Edits to a nanobody against a putative endonuclease

The target is a putative endonuclease from Aquimarina brevivitae: MGPPLNKAVSCIEAAFFIYKFMSTEKEIGCYILSSQKINKFYIGACQENLNQRIQKHNTSFYGKKSYTSITNDWTLYLFIPTKTYTQAIAIEQKIKAMKSRTYIQNLKKYPEMVEKLMLKTSST

The starting nanobody, numbered sequentially along its chain: EVQLVESGGGLVRAGGSLRLSCAASLRGFTFIITAMGWFRQDPGKEREFVAAIGGSSGSTSYPDSVKGRFTISKDNARNAVYLQMNNLKPEDTAVYYCAVGVRHGVDTEPYDYWGQGTQVTVSS

Computed backbone of the complex, before any changes:
Amino acid sequence: MGPPLNKAVSCIEAAFFIYKFMSTEKEIGCYILSSQKINKFYIGACQENLNQRIQKHNTSFYGKKSYTSITNDWTLYLFIPTKTYTQAIAIEQKIKAMKSRTYIQNLKKYPEMVEKLMLKTSST
Amino acid sequence: EVQLVESGGGLVRAGGSLRLSCAASLRGFTFIITAMGWFRQDPGKEREFVAAIGGSSGSTSYPDSVKGRFTISKDNARNAVYLQMNNLKPEDTAVYYCAVGVRHGVDTEPYDYWGQGTQVTVSS
Repeated sequence: MGPPLNKAVSCIEAAFFIYKFMSTEKEIGCYILSSQKINKFYIGACQENLNQRIQKHNTSFYGKKSYTSITNDWTLYLFIPTKTYTQAIAIEQKIKAMKSRTYIQNLKKYPEMVEKLMLKTSST
Repeated sequence: EVQLVESGGGLVRAGGSLRLSCAASLRGFTFIITAMGWFRQDPGKEREFVAAIGGSSGSTSYPDSVKGRFTISKDNARNAVYLQMNNLKPEDTAVYYCAVGVRHGVDTEPYDYWGQGTQVTVSS
């Protein structure tokens, strides 16, 4: 029987292997962060390492005037990987245009909504 | 979610070659494979790292015991990883396990998935 499905890392050998690559792998896509402290979402696009990107938001790396600098508890809500950075930007813009918390929550809940968004942006 | 199917093990004489394959079955639009790799284990011994490749970068890693003899490669279109094993020695005899590190699009922590293992036996 394999490791439990929802366990992040199942053994020391797997941890070494995964964390070594995860810290440097590039990830292209649209990300949504949430903050429980201020009850808000942030939508952005990534073409480098996602965890490093999130850390930069939480440490005010982008300056005190950036939207994300208002708190330090940003966590990943949803990541939508894409083949190109242009598609990630298009998805970001479409999600921002909806101006709807319910839409963002539904993207996480209903995989078919993500699929539709991917299809609508696949030419970019 | 993620299922792994390994193949290519068997019995081979010392100096021979084998090619192991591992295909990952992924469902969903928010999963990224961040790393793929191979481990091996003899009965009564600790599991040993054999090879790894980055999911996007293609960077590879090997221990000294297999460097120059083993080559890891991937086919992203098929979500497959391969291990070419040349100049096999009796000490390479082991059960070989495929492993993948996966980012689920709702979590910053990695998950690991493991194959069932395939026996490689190298006779003198």

All structures and binding effects described here are computed, and none has been measured.

The first mutant is Arg103→Ile + Tyr113→Phe, both in CDR3. Arg103 forms a salt bridge with target Glu27, hydrogen-bonds to Asn51 and lies against Met22 and Leu50, while Tyr113 has no stable contact. The pair is predicted to impair binding severely, and no reliable pose emerges. Isoleucine can make neither of arginine's polar bonds, which is the likelier cause, though the edits are not separated.

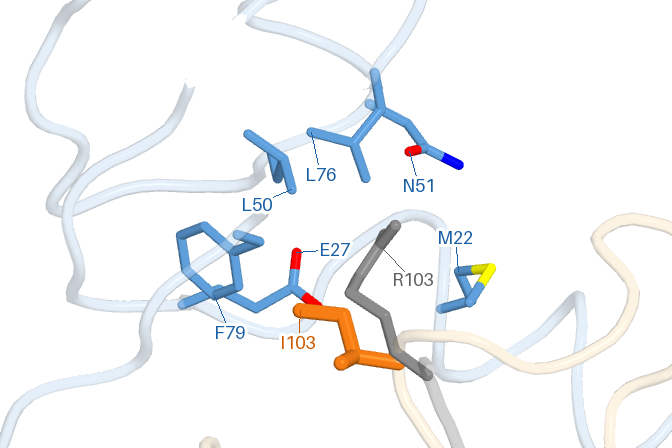
Arg103→Ile laid onto the starting pose near target Glu27, Leu50 and Asn51, with the old side chain gray, the new one orange and target residues blue. Only one of the repeated predictions is pictured each time, with dashes for its possible hydrogen bonds; the text counts only contacts that most of the models share.

Ser57→Arg + Asp107→Met comes next. In CDR2, Ser57 hydrogen-bonds to target Glu25 through both backbone and side chain; Asp107 in CDR3 only grazes target Leu76. Predicted binding is greatly impaired, with no dependable placement. Arginine complements glutamate in charge but may be too long for this close contact, and the methionine could also contribute.

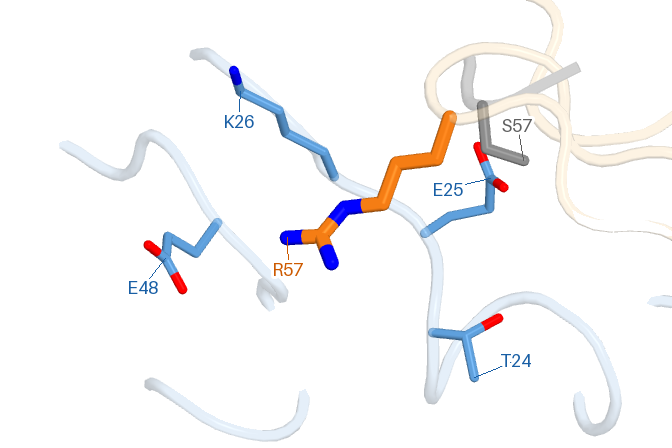
Ser57→Arg beside target Thr24, Glu25 and Lys26.

Thr108→Leu changes a CDR3 residue that rests on target Leu76 and bonds through its backbone to Asn51. It is predicted to impair binding. Leucine still touches Leu76, but the Asn51 bond disappears and the nanobody shifts, gaining framework contacts while its Asp112 loses hydrogen bonds to target Ser10. Threonine may help shape the loop for the Asn51 bond.

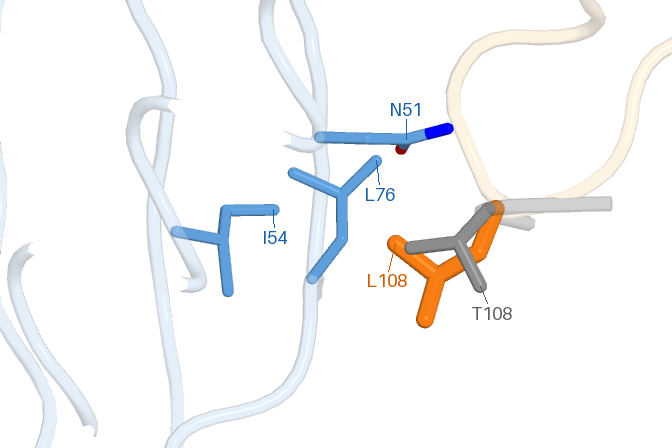
Thr108→Leu with target Asn51, Ile54 and Leu76.

In Phe29→Ser + Ser59→Ala, CDR1's Phe29 starts against target Glu115, and CDR2's Ser59 just brushes target Phe21. The mutant is predicted to impair binding sharply and cannot be placed with confidence. A small polar serine may leave the helix around Glu115 poorly covered, although the alanine's share is unknown.

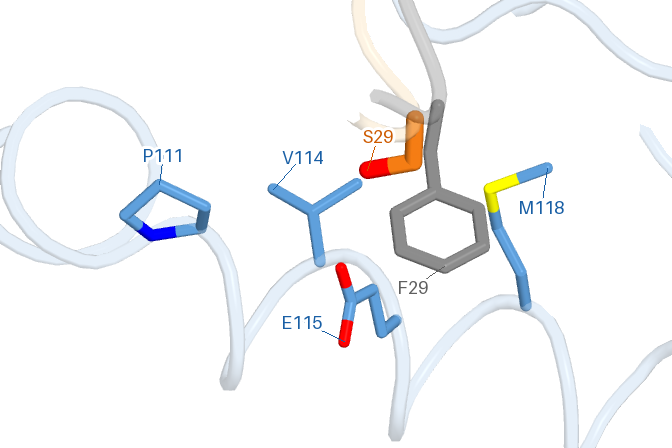
Phe29→Ser near target Pro111, Val114, Glu115 and Met118.

Ser61→Asp replaces a CDR2 residue that hydrogen-bonds to target Lys20. The edit is predicted to impair binding, and the pose becomes uncertain. Aspartate might be expected to pair with lysine, so that contact does not explain the result. Burying a charge near target Phe17 and Phe21 is one possible cost.

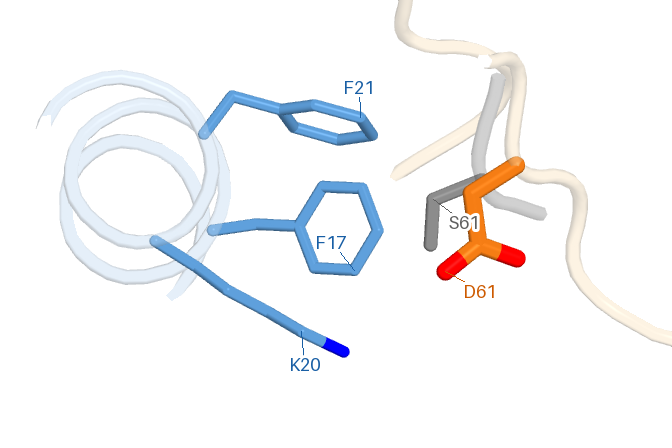
Ser61→Asp with target Phe17, Lys20 and Phe21.

Pro110→Ala alters a CDR3 residue nestled against target Ile18, Tyr19 and Met22. This single edit is predicted to impair binding greatly, leaving no trustworthy pose. Proline probably both covers this hydrophobic helix face and stiffens the loop, and alanine does less of each.

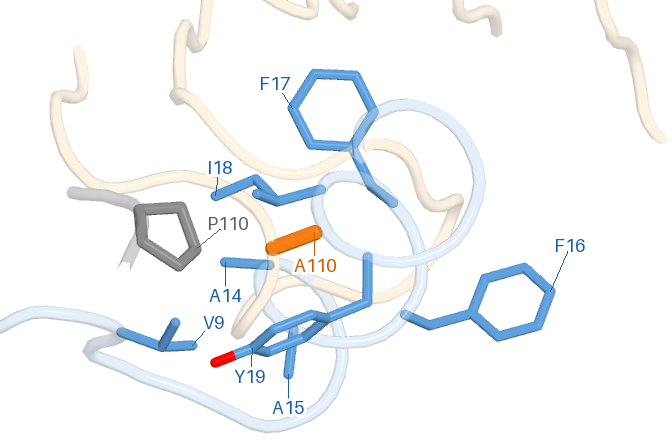
Pro110→Ala laid onto the starting pose, near target Ala15, Ile18 and Tyr19.

Phe29→Leu + Thr34→Ile changes two CDR1 residues, which touch target Glu115 and Met22 respectively. Predicted binding is essentially unchanged. Leu29 keeps the Glu115 contact, and Ile34 adds Phe21 to Met22, while the nanobody's Asp112 slips off target Ile18. Position 29 seems not to need an aromatic ring. The starting design remains the current lead.

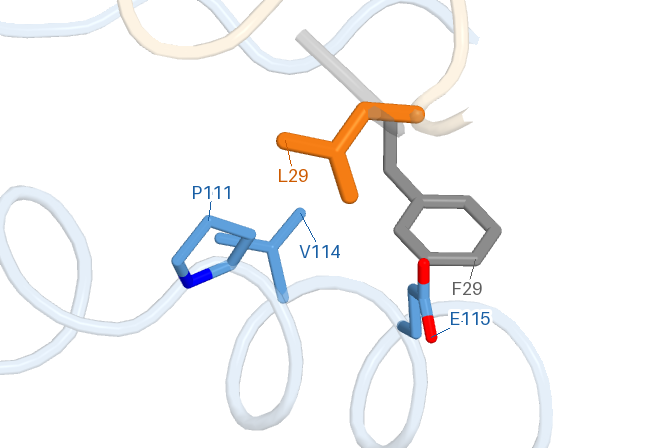
Phe29→Leu beside target Pro111, Val114 and Glu115.

Next is Ile32→Tyr + Pro110→Lys. Ile32 in CDR1 touches target Glu27, Phe79 and Pro81, and Pro110 sits on Ile18, Tyr19 and Met22. Together the edits are predicted to impair binding severely, and no convincing pose forms. Losing the proline could be enough, given the alanine result, so little can be concluded about the tyrosine.

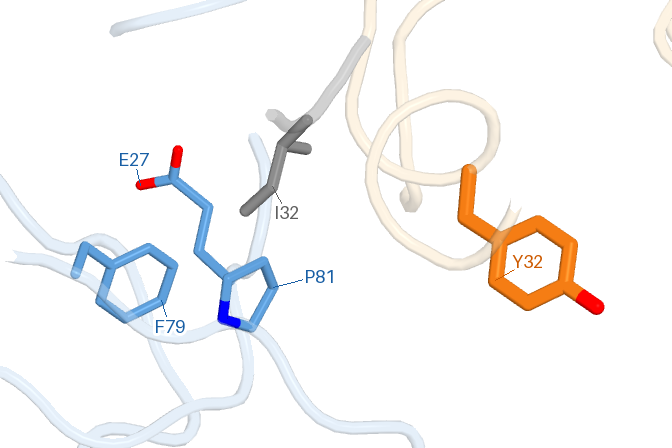
Ile32→Tyr laid onto the starting pose, with target Glu27, Phe79 and Pro81.

Asp112→Asn removes the charge from a CDR3 residue that contacts target Val9, Ser10, Ala14 and Ile18 and hydrogen-bonds to Ser10's backbone and side chain. It is predicted to leave binding about the same and is not kept. Asparagine retains only the Ile18 contact, suggesting that the charge and the Ser10 bonds contribute little overall.

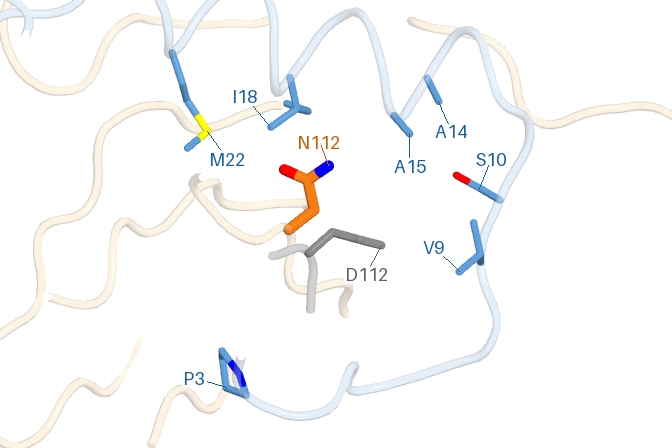
Asp112→Asn near target Val9, Ser10, Ala14 and Ile18.

Ser56→Gly + Ala99→Trp pairs a CDR2 edit with a CDR3 edit. Ser56 hydrogen-bonds to target Glu25 and the backbone of Lys26, whereas Ala99 scarcely reaches target Phe17. The mutant is predicted to improve binding and becomes the current lead. Trp99 settles on target Ile18, and Gly56 only skims Glu25 and Lys26. The pose shifts, bringing the nanobody's Thr30 onto target Val114 and its Thr34 into a hydrogen bond with Glu27. Tryptophan may fill space over the hydrophobic helix, and glycine may relax CDR2, but neither is tested alone.

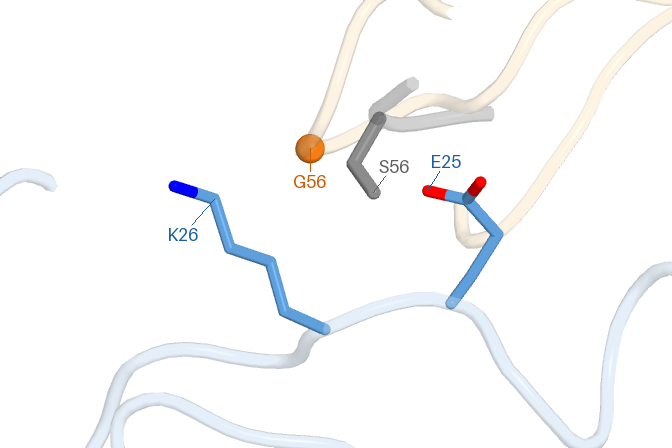
Ser56→Gly beside target Glu25 and Lys26.

Ser59→Arg + Tyr111→Phe is made on this lead, where Ser59 lightly touches target Phe21 and CDR3's Tyr111 lies against target Asn6. The pair is predicted to impair binding. Arg59 gains a salt bridge to Glu25 and hydrogen bonds to Thr24 and the Phe21 backbone, while Phe111 moves to target Pro3 and Pro4. However, the nanobody shifts, and CDR1 trades its contacts with target Pro81, Val114 and Glu115 for others. That rearrangement may cost more than the new bonds return.

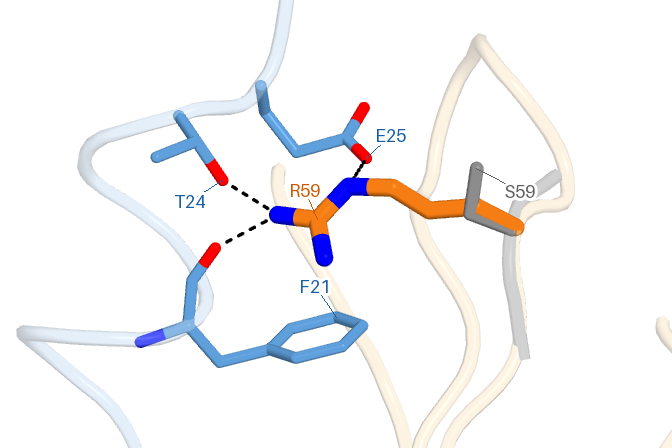
Ser59→Arg with target Phe21, Thr24 and Glu25, the earlier binder laid onto the new pose.

In Ala52→Arg + Arg103→Trp, CDR2's Ala52 starts against target Phe17 and Phe21. Arg103 bonds to target Glu27 and Asn51 and now leans on Leu50 and Phe79. Binding is predicted to be heavily impaired, with no credible pose. Either edit could be responsible, since one pushes a long charged chain toward two aromatic rings and the other removes a salt bridge.

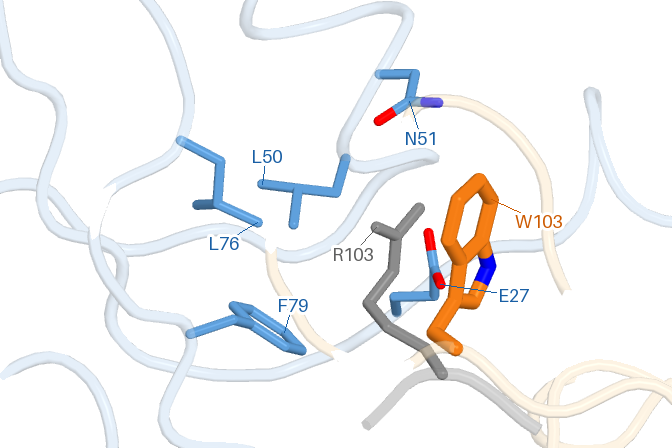
Arg103→Trp laid onto the lead's pose, near target Glu27, Leu50, Asn51 and Phe79.

Arg103→His + Glu109→Lys changes the same arginine, bonded to target Glu27 and Asn51, and a CDR3 glutamate that now only grazes target Tyr19 and Asn51. This mutant is predicted to impair binding greatly. His103 keeps just a hydrogen bond to Glu27, Lys109 finds no lasting partner, and in the shifted pose the nanobody's Thr108 loses its bond to Asn51. Histidine probably lacks the reach and charge to replace arginine, though the charge reversal at 109 may also matter.

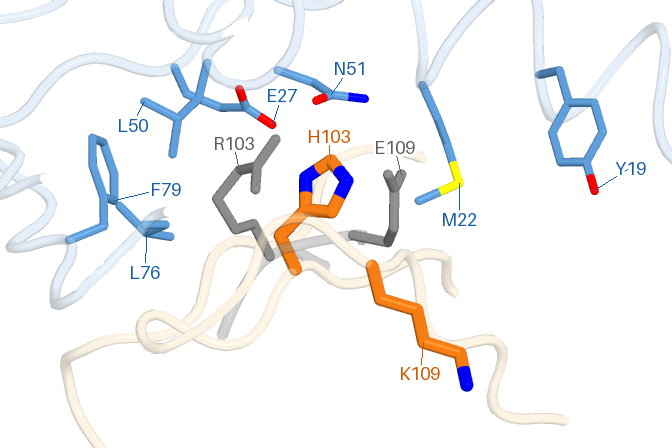
Arg103→His + Glu109→Lys with target Tyr19, Glu27 and Asn51.

Ile53→Leu + Asp112→Gln changes two residues with little contact in the current lead. Ile53 in CDR2 brushes target Phe21, and Asp112 now only skims Asn6, Ser10 and Ile18. The combination is predicted to improve binding and takes over as the current lead. Leu53 remains marginal, while Gln112 hydrogen-bonds to the backbone of target Ala15 and rests on Ala15, Ile18 and Met22. Glutamine's extra length may reach a site that asparagine did not, although the two are tried on different leads and the leucine may contribute.

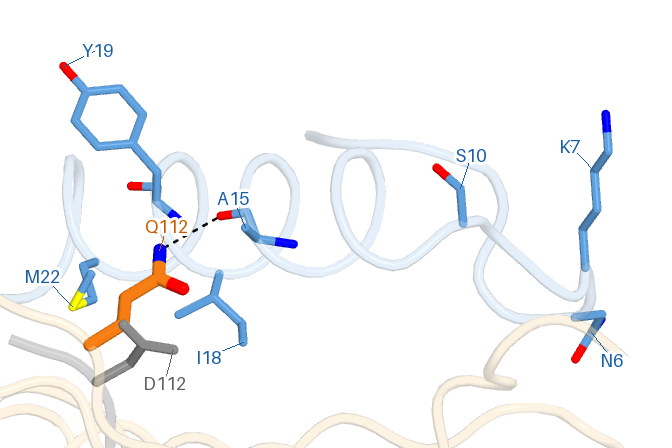
Asp112→Gln near target Ser10, Ala15, Ile18 and Met22.

Phe29→Tyr + Ile32→Val edits the CDR1 residues lying on target Glu115 and Pro81 respectively. No appreciable change in binding is predicted, and the current lead stays. Tyr29 adds a hydrogen bond to Glu115 and touches Met118, while Val32 keeps Pro81. The nanobody's Thr30 leaves target Val114 and its Arg103 loses some packing against Glu27, so gains and losses may cancel.

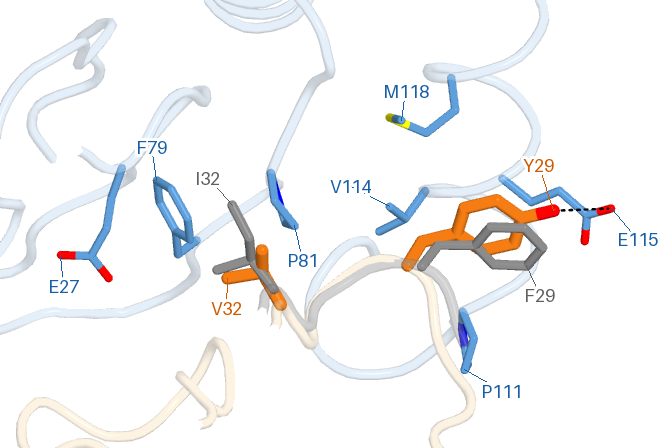
Phe29→Tyr + Ile32→Val with target Pro81, Glu115 and Met118.

Phe31→Tyr + Ser57→Asn involves a CDR1 residue at the fringe of target Pro81 and the serine bonded to target Glu25. Predicted binding is severely impaired, and the complex has no well-defined pose. Asparagine may not reproduce serine's bonding geometry, but the added hydroxyl at 31 cannot be excluded.

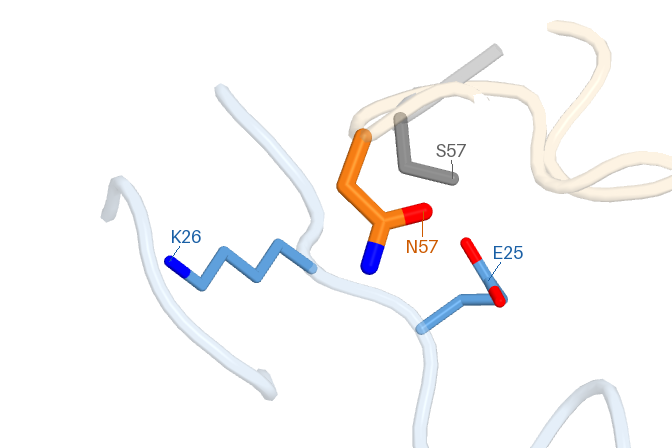
Ser57→Asn beside target Glu25 and Lys26.

Ser57→Thr + Arg103→Ser changes both the serine bonded to target Glu25 and the arginine bonded to Glu27 and Asn51. It is predicted to impair binding greatly. Thr57 preserves the Glu25 hydrogen bonds and adds packing, while Ser103 keeps only a bond to Asn51. The pose shifts, moving the nanobody's Phe29 onto target Leu78, Phe79 and Pro81. The lost salt bridge and packing at 103 are the likelier cause.

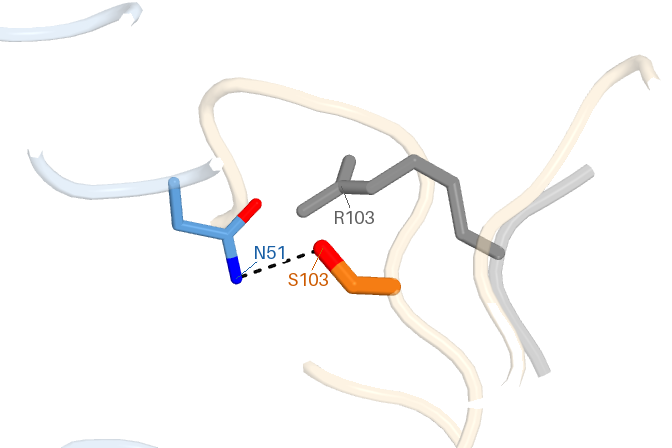
Arg103→Ser with target Asn51, the earlier binder laid onto the new pose.

Phe29→Val shrinks the CDR1 side chain resting on target Glu115. The edit is predicted to improve binding and is carried forward. Val29 touches Pro111 and Val114 as well as Glu115. The nanobody's Thr30 moves from target Leu78 and Val114 to Pro81, and its Thr34 leaves Met22. A compact, branched hydrophobic group seems to fit this helix more closely than the larger leucine or aromatic rings.

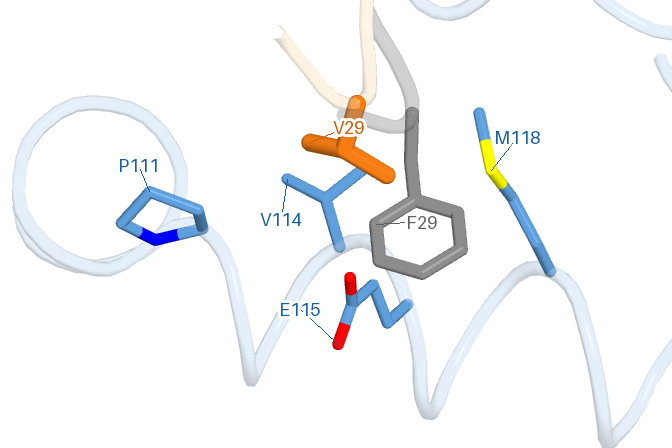
Phe29→Val with target Pro111, Val114, Glu115 and Met118.

The best design carries Phe29→Val + Ile53→Leu + Ser56→Gly + Ala99→Trp + Asp112→Gln. It is predicted to bind far better than the start, with moderate confidence in the modelled interface.

Its sequence is: EVQLVESGGGLVRAGGSLRLSCAASLRGVTFIITAMGWFRQDPGKEREFVAALGGGSGSTSYPDSVKGRFTISKDNARNAVYLQMNNLKPEDTAVYYCWVGVRHGVDTEPYQYWGQGTQVTVSS

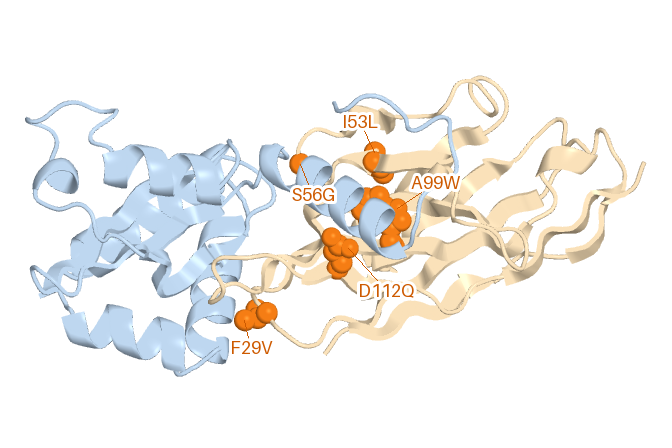
The whole final complex, with the target pale blue, the binder pale orange and the side chains that differ from the start as orange spheres.

The predictions favor a binder that covers the target's helix face from Ala14 to Met22 with largely nonpolar side chains. Nanobody Pro110 has the most direct support, joined by Trp99, Ala35, Ala52 and the framework's Phe39, Phe49 and Trp114. A neutral glutamine at 112 adds packing and a bond to that helix's backbone. Trp99 and Gln112 each arrive with another edit, so their individual value is inferred. On the target's Pro111–Glu115 patch, a small hydrophobic valine at nanobody position 29 is preferred.

Around this core, the predictions favor arginine at nanobody position 103, reaching target Glu27 and Asn51, and a small hydroxyl side chain at 57, facing Glu25. Every mutant that changes either position fares far worse, though each carries a second edit. The nanobody's backbone bonds from Gly105 to target Phe79 and from Thr108 to Asn51 also persist in the best design.

The predictions argue against replacing nanobody Pro110 or Arg103, against leucine at 108 and aspartate at 61, and more tentatively against arginine at 52, 57 or 59 and serine at 29. Extra hydrogen bonds or salt bridges bring no predicted gain in the mutants where they come at the expense of existing packing.